# Mutating a nanobody against a Streptosporangiaceae cupin

A loop proline, flanked by a histidine and an aspartate, marks the binding site on this quercetin dioxygenase-like cupin family protein from Streptosporangiaceae. The binder is a 122-residue nanobody. All structures and changes in binding are computed predictions, with no measurement to confirm them.

Target sequence: MRRSTLAEHGDGISLPGYRVESGGVSTLPPGQISHNRGPHTHPDPEIFLILSGTGRIHLDGEVSGFAAGDVLIVEAGEDHHLEAVTEVVTTWLHLEPAP

Starting nanobody: QWQLVESGGGLVQAGGSLRLSCTASGFTGSVRYLGWYRQTAGNEREWVAAIFKNGGTLYADSVKGRFTISRDNAKNTVYLQMNSLKPEDTAVYYCAANATSRDNRAITDYYWGQGTPVTVSS

Computed backbone of the complex, before any changes:
């Protein structure tokens, strides 16, 4: 996982070799787990821009906290889900390889 | 009523090759990618290769340079060419489709075939 803050991105947020395929904004109530209906590993990367709230990201069996202003880039083959501690508002951007 | 039917698995010696096929039917809605996963006893399914709607491909590091995923849209078929096979590649191989959920666009769903066993002997 690549991790940073919105305050650090003067030239934008990207993952080399990929482009945004789709995205949106979600609100997770306190205690909500982001839905993962599939296997632990998957090919598509995701970018989360945490707009408000606090929570935890579970990545490849390790847990770390996140808060408003955080940028989380989940890379290809990484297993993840988000866990809201407070109400969390986040963008989510699904990436695909750039041909 | 997604249906994915795999074929092409079997027994092969190390260094050999196999070609897996997966024919898909009943796809309605927004397919994001088609791919292959594999599973060994006592472990969870792991991603092997994927081909996205835009034609882009991704591979797990363990298979890069040895496996090639491709698609024939006219036949609704996805292939996995497996070369330079190693005993570590022994697994049940599953075809998978990932699509945006119809009830929540923030969620994706996976659809699976029944699996085709591959055994690589030393």

Numbering is sequential along each chain, not by an antibody scheme. That proline, target Pro43, starts out surrounded by binder Tyr33, Trp47, Ala50, Phe52 and Leu58. Each step mutates the best design so far.

## Step 1: p.Tyr33Asp + p.Asn54Asp

CDR1 Tyr33 rests on target Pro43 and Asp44, and CDR2 Asn54 hydrogen-bonds to target Glu96 and the Pro97 backbone. With aspartate at both positions, the design ranks far worse. It cannot be placed reliably, plausibly because both new carboxylates face acidic residues.

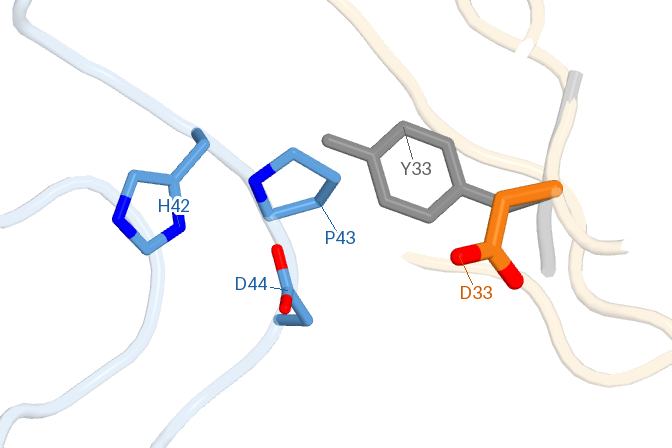
p.Tyr33Asp laid onto the earlier pose by target His42, Pro43 and Asp44, with the old side chain gray, the new one orange and target residues blue. Each close-up shows one of several predicted models, with close polar atoms joined by dashes; the text goes by what most predictions agree on, which may be fewer bonds.

## Step 2: p.Leu58Ser + p.Ser101Asn + p.Ile107Glu

CDR2 Leu58 contacts target Tyr18, Pro43 and Pro97. In CDR3, Ser101 grazes target Arg37 and Ile107 lies against it. The combination is predicted to be roughly neutral and is not kept. Ser58 and Glu107 make only glancing contacts and Asn101 no steady one, so the lost packing may matter little.

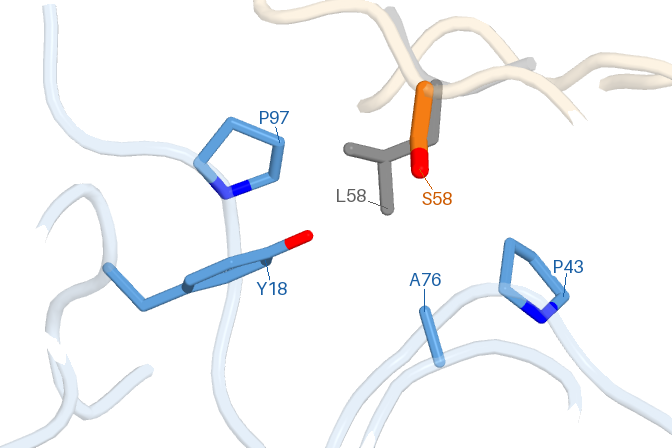
p.Leu58Ser beside target Tyr18, Pro43, Ala76 and Pro97.

## Step 3: p.Arg32Asn + p.Phe52Tyr + p.Leu58Met

CDR1 Arg32 forms salt bridges with target Glu21 and Asp44, while CDR2 Phe52 and Leu58 both touch target Pro43 and Pro97. These mutations are predicted to destabilize the complex severely. No dependable pose emerges; losing the salt bridges is a likely cause, though not an isolated one.

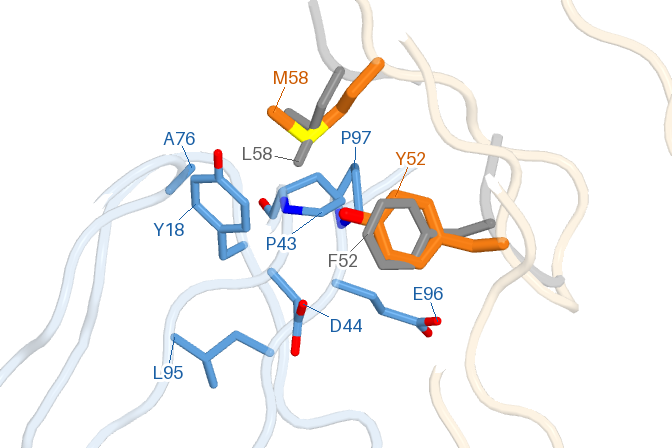
p.Phe52Tyr + p.Leu58Met near target Tyr18, Pro43, Asp44 and Pro97.

## Step 4: p.Ala106Met + p.Ile107Glu

In CDR3, Ala106 touches target Trp92 and Ile107 touches target Arg37. The variant ranks better and becomes the best design so far. Met106 spans target Leu28, His35 and Trp92, and its backbone hydrogen-bonds to His94. Binder Glu107 bonds to the target His35 backbone. Methionine probably fills space that alanine cannot reach, although either mutation may contribute.

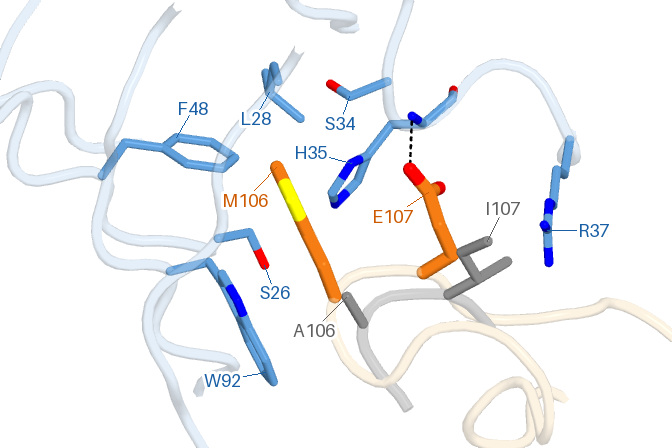
p.Ala106Met + p.Ile107Glu among target Leu28, His35, Arg37 and Trp92.

## Step 5: p.Asn54Gln + p.Tyr110Ser

Binder Asn54 bonds to the target Pro97 backbone, and CDR3 Tyr110 covers target Gly38 and Pro39. The pair is predicted to be deleterious. The longer Gln54 meets target Arg19 instead, while Ser110 has no stable partner. Either loss could explain the decline.

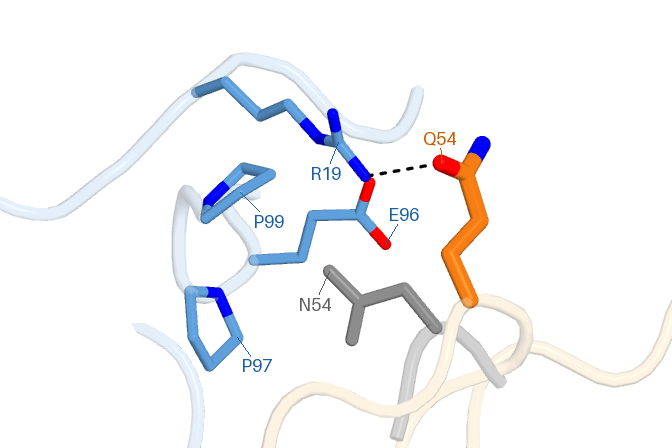
p.Asn54Gln near target Arg19, Glu96, Pro97 and Pro99.

## Step 6: p.Ser101Tyr + p.Arg105His + p.Asp109Phe

In CDR3, Ser101 grazes target Arg37, Asp109 forms a salt bridge with it, and Arg105 contacts target Gly23 and Trp92. This design ranks worse. His105 makes a backbone hydrogen bond to target His94, but Tyr101 adds little and Phe109 loses the salt bridge, a plausible cost.

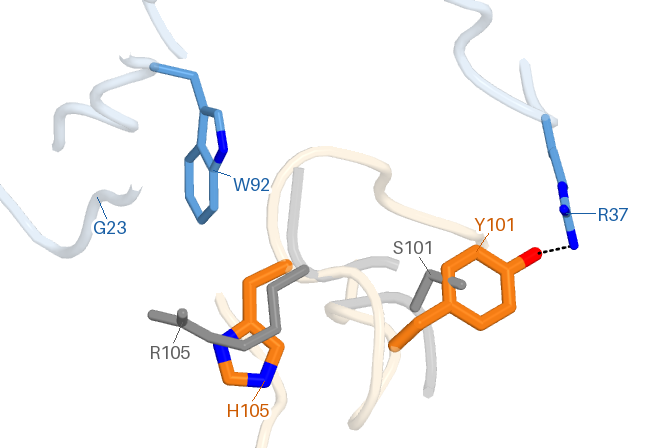
p.Arg105His + p.Ser101Tyr with target Gly23, Arg37 and Trp92.

## Step 7: p.Phe52Tyr + p.Met106Asn

Binder Phe52 lies across target Pro43, Asp44, Glu96 and Pro97, and binder Met106 against target Leu28, His35 and Trp92. Replacing both is predicted to destabilize the complex. Tyr52 gains hydrogen bonds to target Asp44, and Asn106 to target Ser26. These apparently fail to repay the lost packing, including methionine's reach to Leu28 and His35.

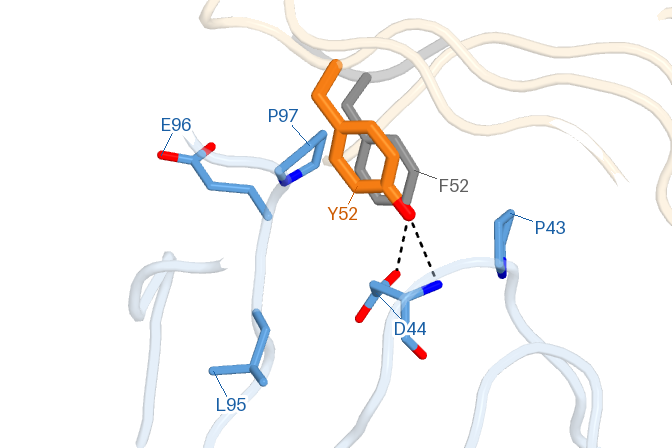
p.Phe52Tyr beside target Pro43, Asp44, Glu96 and Pro97.

## Step 8: p.Arg32Asp + p.Leu58Trp + p.Met106Val

Binder Arg32 pairs with target Glu21 and Asp44, Leu58 adjoins target Pro43, and Met106 reaches target Leu28. The variant ranks far worse, and its placement is uncertain. Reversing the charge beside two acids probably causes repulsion, though bulky tryptophan and shorter valine may also fit poorly.

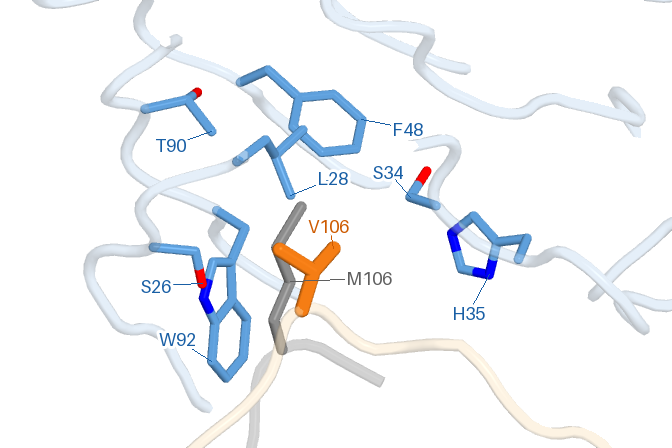
p.Met106Val among target Leu28, His35, Phe48 and Trp92.

## Step 9: p.Tyr33Phe + p.Ser101Asn

Binder Tyr33 touches target Pro43 and now hydrogen-bonds to Asp44, while binder Ser101 skims target Arg37. The mutations are predicted to be beneficial, and both are carried forward. Phe33 keeps the proline contact, Asn101 stays peripheral, and Met106 gains target Ser34, Phe48 and Leu82. The hydroxyl seems dispensable, and the benefit may come from the binder settling differently.

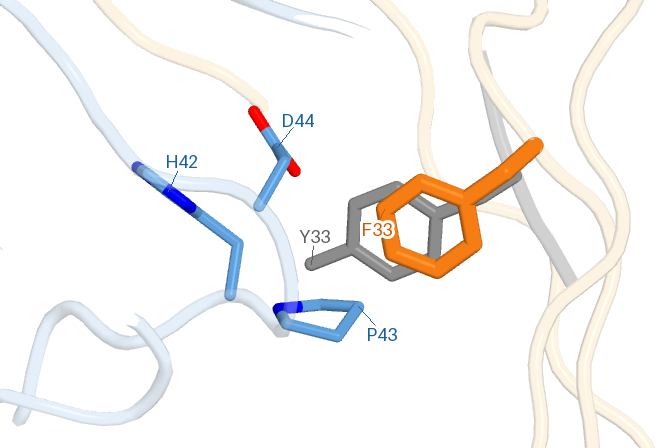
p.Tyr33Phe beside target His42, Pro43 and Asp44.

## Step 10: p.Phe33Lys + p.Leu58Val

Binder Phe33 and Leu58 share target Pro43, and the leucine also meets Tyr18, Asp44 and Pro97. The result ranks worse. Lys33 forms a salt bridge with target Asp44, but Val58 retains only Pro43. The ion pair may not offset the lost packing and the cost of shielding lysine from water.

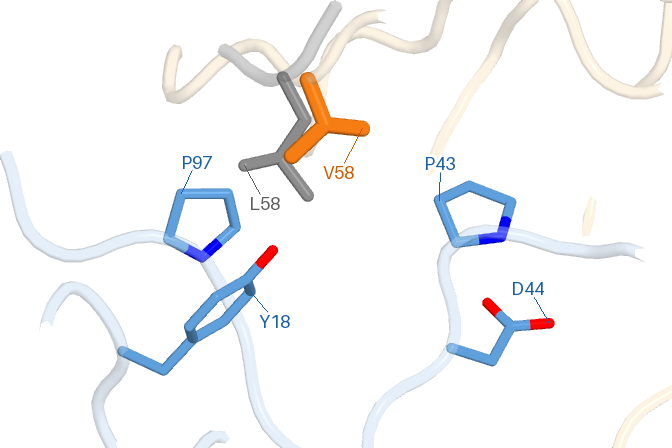
p.Leu58Val near target Tyr18, Pro43, Asp44 and Pro97.

## Step 11: p.Leu58Ser + p.Arg105Gly + p.Tyr110Asp

Binder Leu58 sits against target Tyr18, Pro43, Asp44 and Pro97. Binder Arg105 contacts target Gly23 and Trp92, and Tyr110 bonds to the target Thr41 backbone. Together the mutations are predicted to stabilize the complex, giving a new best design so far.

The Gly105 backbone hydrogen-bonds to target His94, and Asp110 to target His40. These bonds may outweigh several apparent costs: Ser58 makes only faint contact, and target Arg37 loses its salt bridge to binder Asp109 and lies near the like-charged binder Arg32.

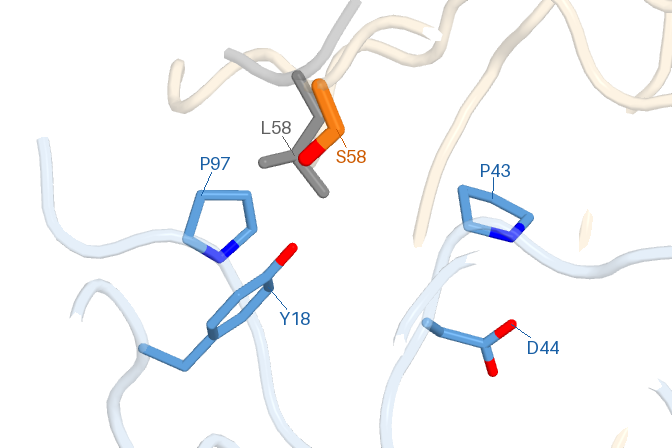
p.Leu58Ser with target Tyr18, Pro43, Asp44 and Pro97.

## Step 12: p.Gly29Ser + p.Asp110Tyr

CDR1 Gly29 has no lasting target contact, whereas binder Asp110 bonds to target His40. The variant ranks worse. Tyr110 trades that bond for contact with target Pro39. Since Ser29 also stays clear of the target, position 110 is the likelier cause.

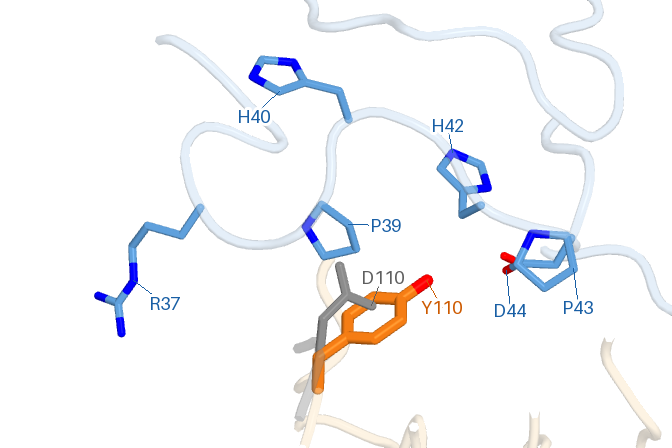
p.Asp110Tyr near target Arg37, Pro39 and His40.

## Step 13: p.Phe33Lys + p.Met106Thr

Binder Phe33 rests on target Pro43 and Asp44, and Met106 on target Leu28, His35 and Trp92. This pair is predicted to be strongly deleterious. No reliable pose is available to explain why, but removing hydrophobic side chains from two separate patches may leave too little support.

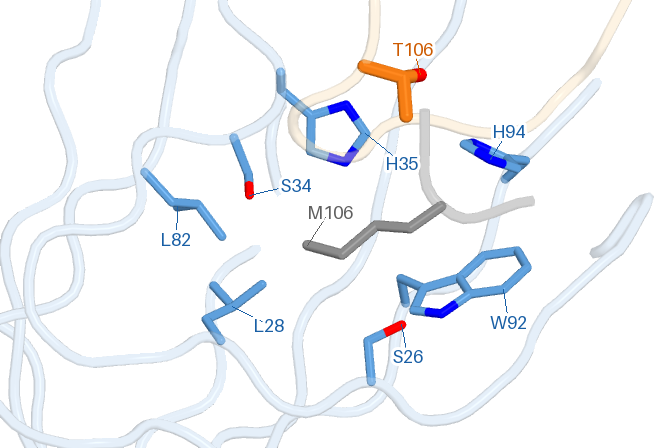
p.Met106Thr laid onto the earlier pose among target Leu28, His35 and Trp92.

## Step 14: p.Asn54Thr + p.Thr108Tyr

Binder Asn54 hydrogen-bonds to target Glu96 and the Pro97 backbone, and CDR3 Thr108 to target Arg37. With both replaced, the design ranks far worse. Thr54 bonds to target Arg19 and Glu96, and Tyr108 lies against target His94. The Pro97 and Arg37 bonds disappear and binder Met106 releases target His35, suggesting that CDR3 is displaced.

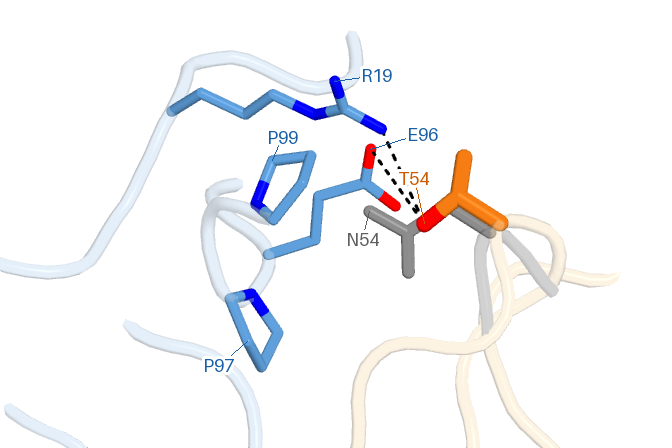
p.Asn54Thr beside target Arg19, Glu96, Pro97 and Pro99.

## Step 15: p.Gly105Asn + p.Asp110His

Binder Gly105 and Asp110 hydrogen-bond to target His94 and His40, respectively. Mutating them is predicted to destabilize the complex greatly. Asn105 now leans on target Trp92 and His110 on target Pro39, contacts that seem poor substitutes for the bonds to the histidines.

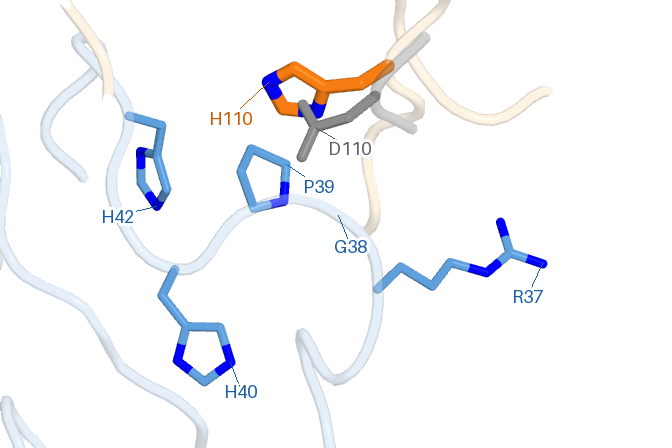
p.Asp110His near target Arg37, Pro39 and His40.

## Step 16: p.Arg102Asp + p.Gly105Pro + p.Asp110Tyr

CDR3 Arg102 has no steady partner, while binder Gly105 and Asp110 hold target His94 and His40. The combination ranks worse. Asp102 remains unengaged, Pro105 meets target Trp92, and Tyr110 meets target Pro39. Both histidine bonds are lost again, the probable cost; proline also lacks a backbone hydrogen to donate.

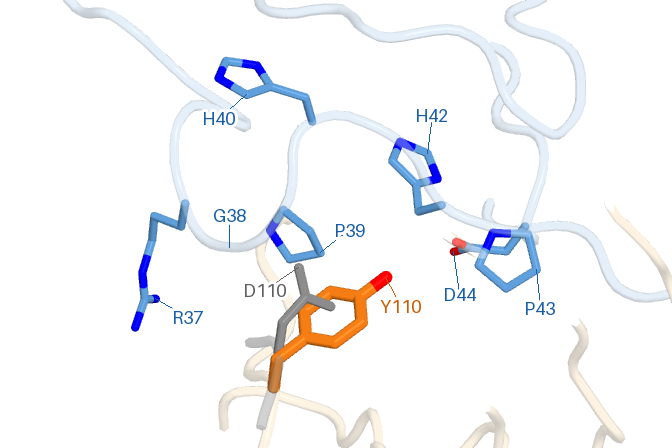
p.Asp110Tyr with target Gly38, Pro39, His40 and His42.

## Step 17: p.Ser58Ile + p.Gly105Ala

Binder Ser58 brushes target Tyr18 and Pro97, and the Gly105 backbone bonds to target His94. The larger residues are predicted to be deleterious. Ile58 contacts target Pro43 and Pro97, while Ala105 touches target Trp92 but loses the His94 bond. Even a methyl group may disturb this part of CDR3, although isoleucine could share responsibility.

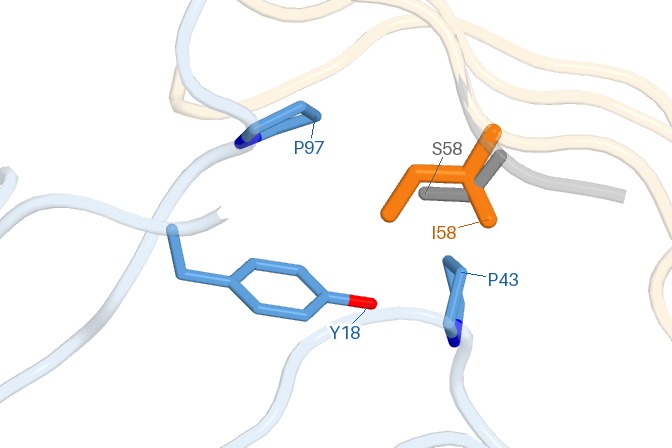
p.Ser58Ile beside target Tyr18, Pro43 and Pro97.

## The final design

The best design overall comes from step 11 and carries p.Tyr33Phe + p.Leu58Ser + p.Ser101Asn + p.Arg105Gly + p.Ala106Met + p.Ile107Glu + p.Tyr110Asp. It ranks far better than the start, and its interface is predicted with moderate confidence.

Final sequence: QWQLVESGGGLVQAGGSLRLSCTASGFTGSVRFLGWYRQTAGNEREWVAAIFKNGGTSYADSVKGRFTISRDNAKNTVYLQMNSLKPEDTAVYYCAANATNRDNGMETDDYWGQGTPVTVSS

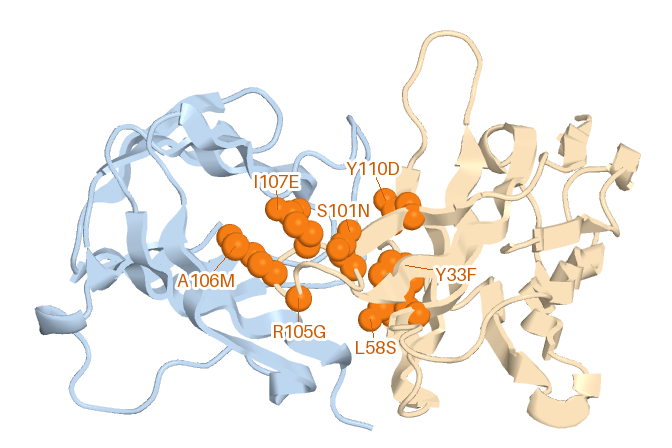
The final complex, with the target pale blue, the binder pale orange and side chains that differ from the start as orange spheres.

## What the predictions favor

Because every step combines mutations, preferences at single positions are inferences. Around target Pro43, the predictions favor aromatic packing from binder Phe33, Trp47 and Phe52, while a small serine suffices at position 58. The nearby acidic surface suits a positive Arg32, paired with target Glu21 and Asp44, and a short amide, Asn54, bonded to target Glu96 and the Pro97 backbone.

In CDR3, they favor flexible Gly105 by target His94 and long, hydrophobic Met106 against target Leu28, His35 and Trp92. Polar binder residues Glu107, Thr108 and Asp110 hydrogen-bond to the target His35 backbone, Arg37 and His40, respectively, and framework Tyr37 and Trp112 also rest on that last histidine.

The predictions disfavor designs that replace binder Arg32 or Asn54, put a charge at 33 or tyrosine at 52, shorten Met106, enlarge Gly105 or exchange Asp110 for a ring. A new hydrogen bond or salt bridge is no assurance of better predicted binding when established packing or backbone bonds are lost alongside it.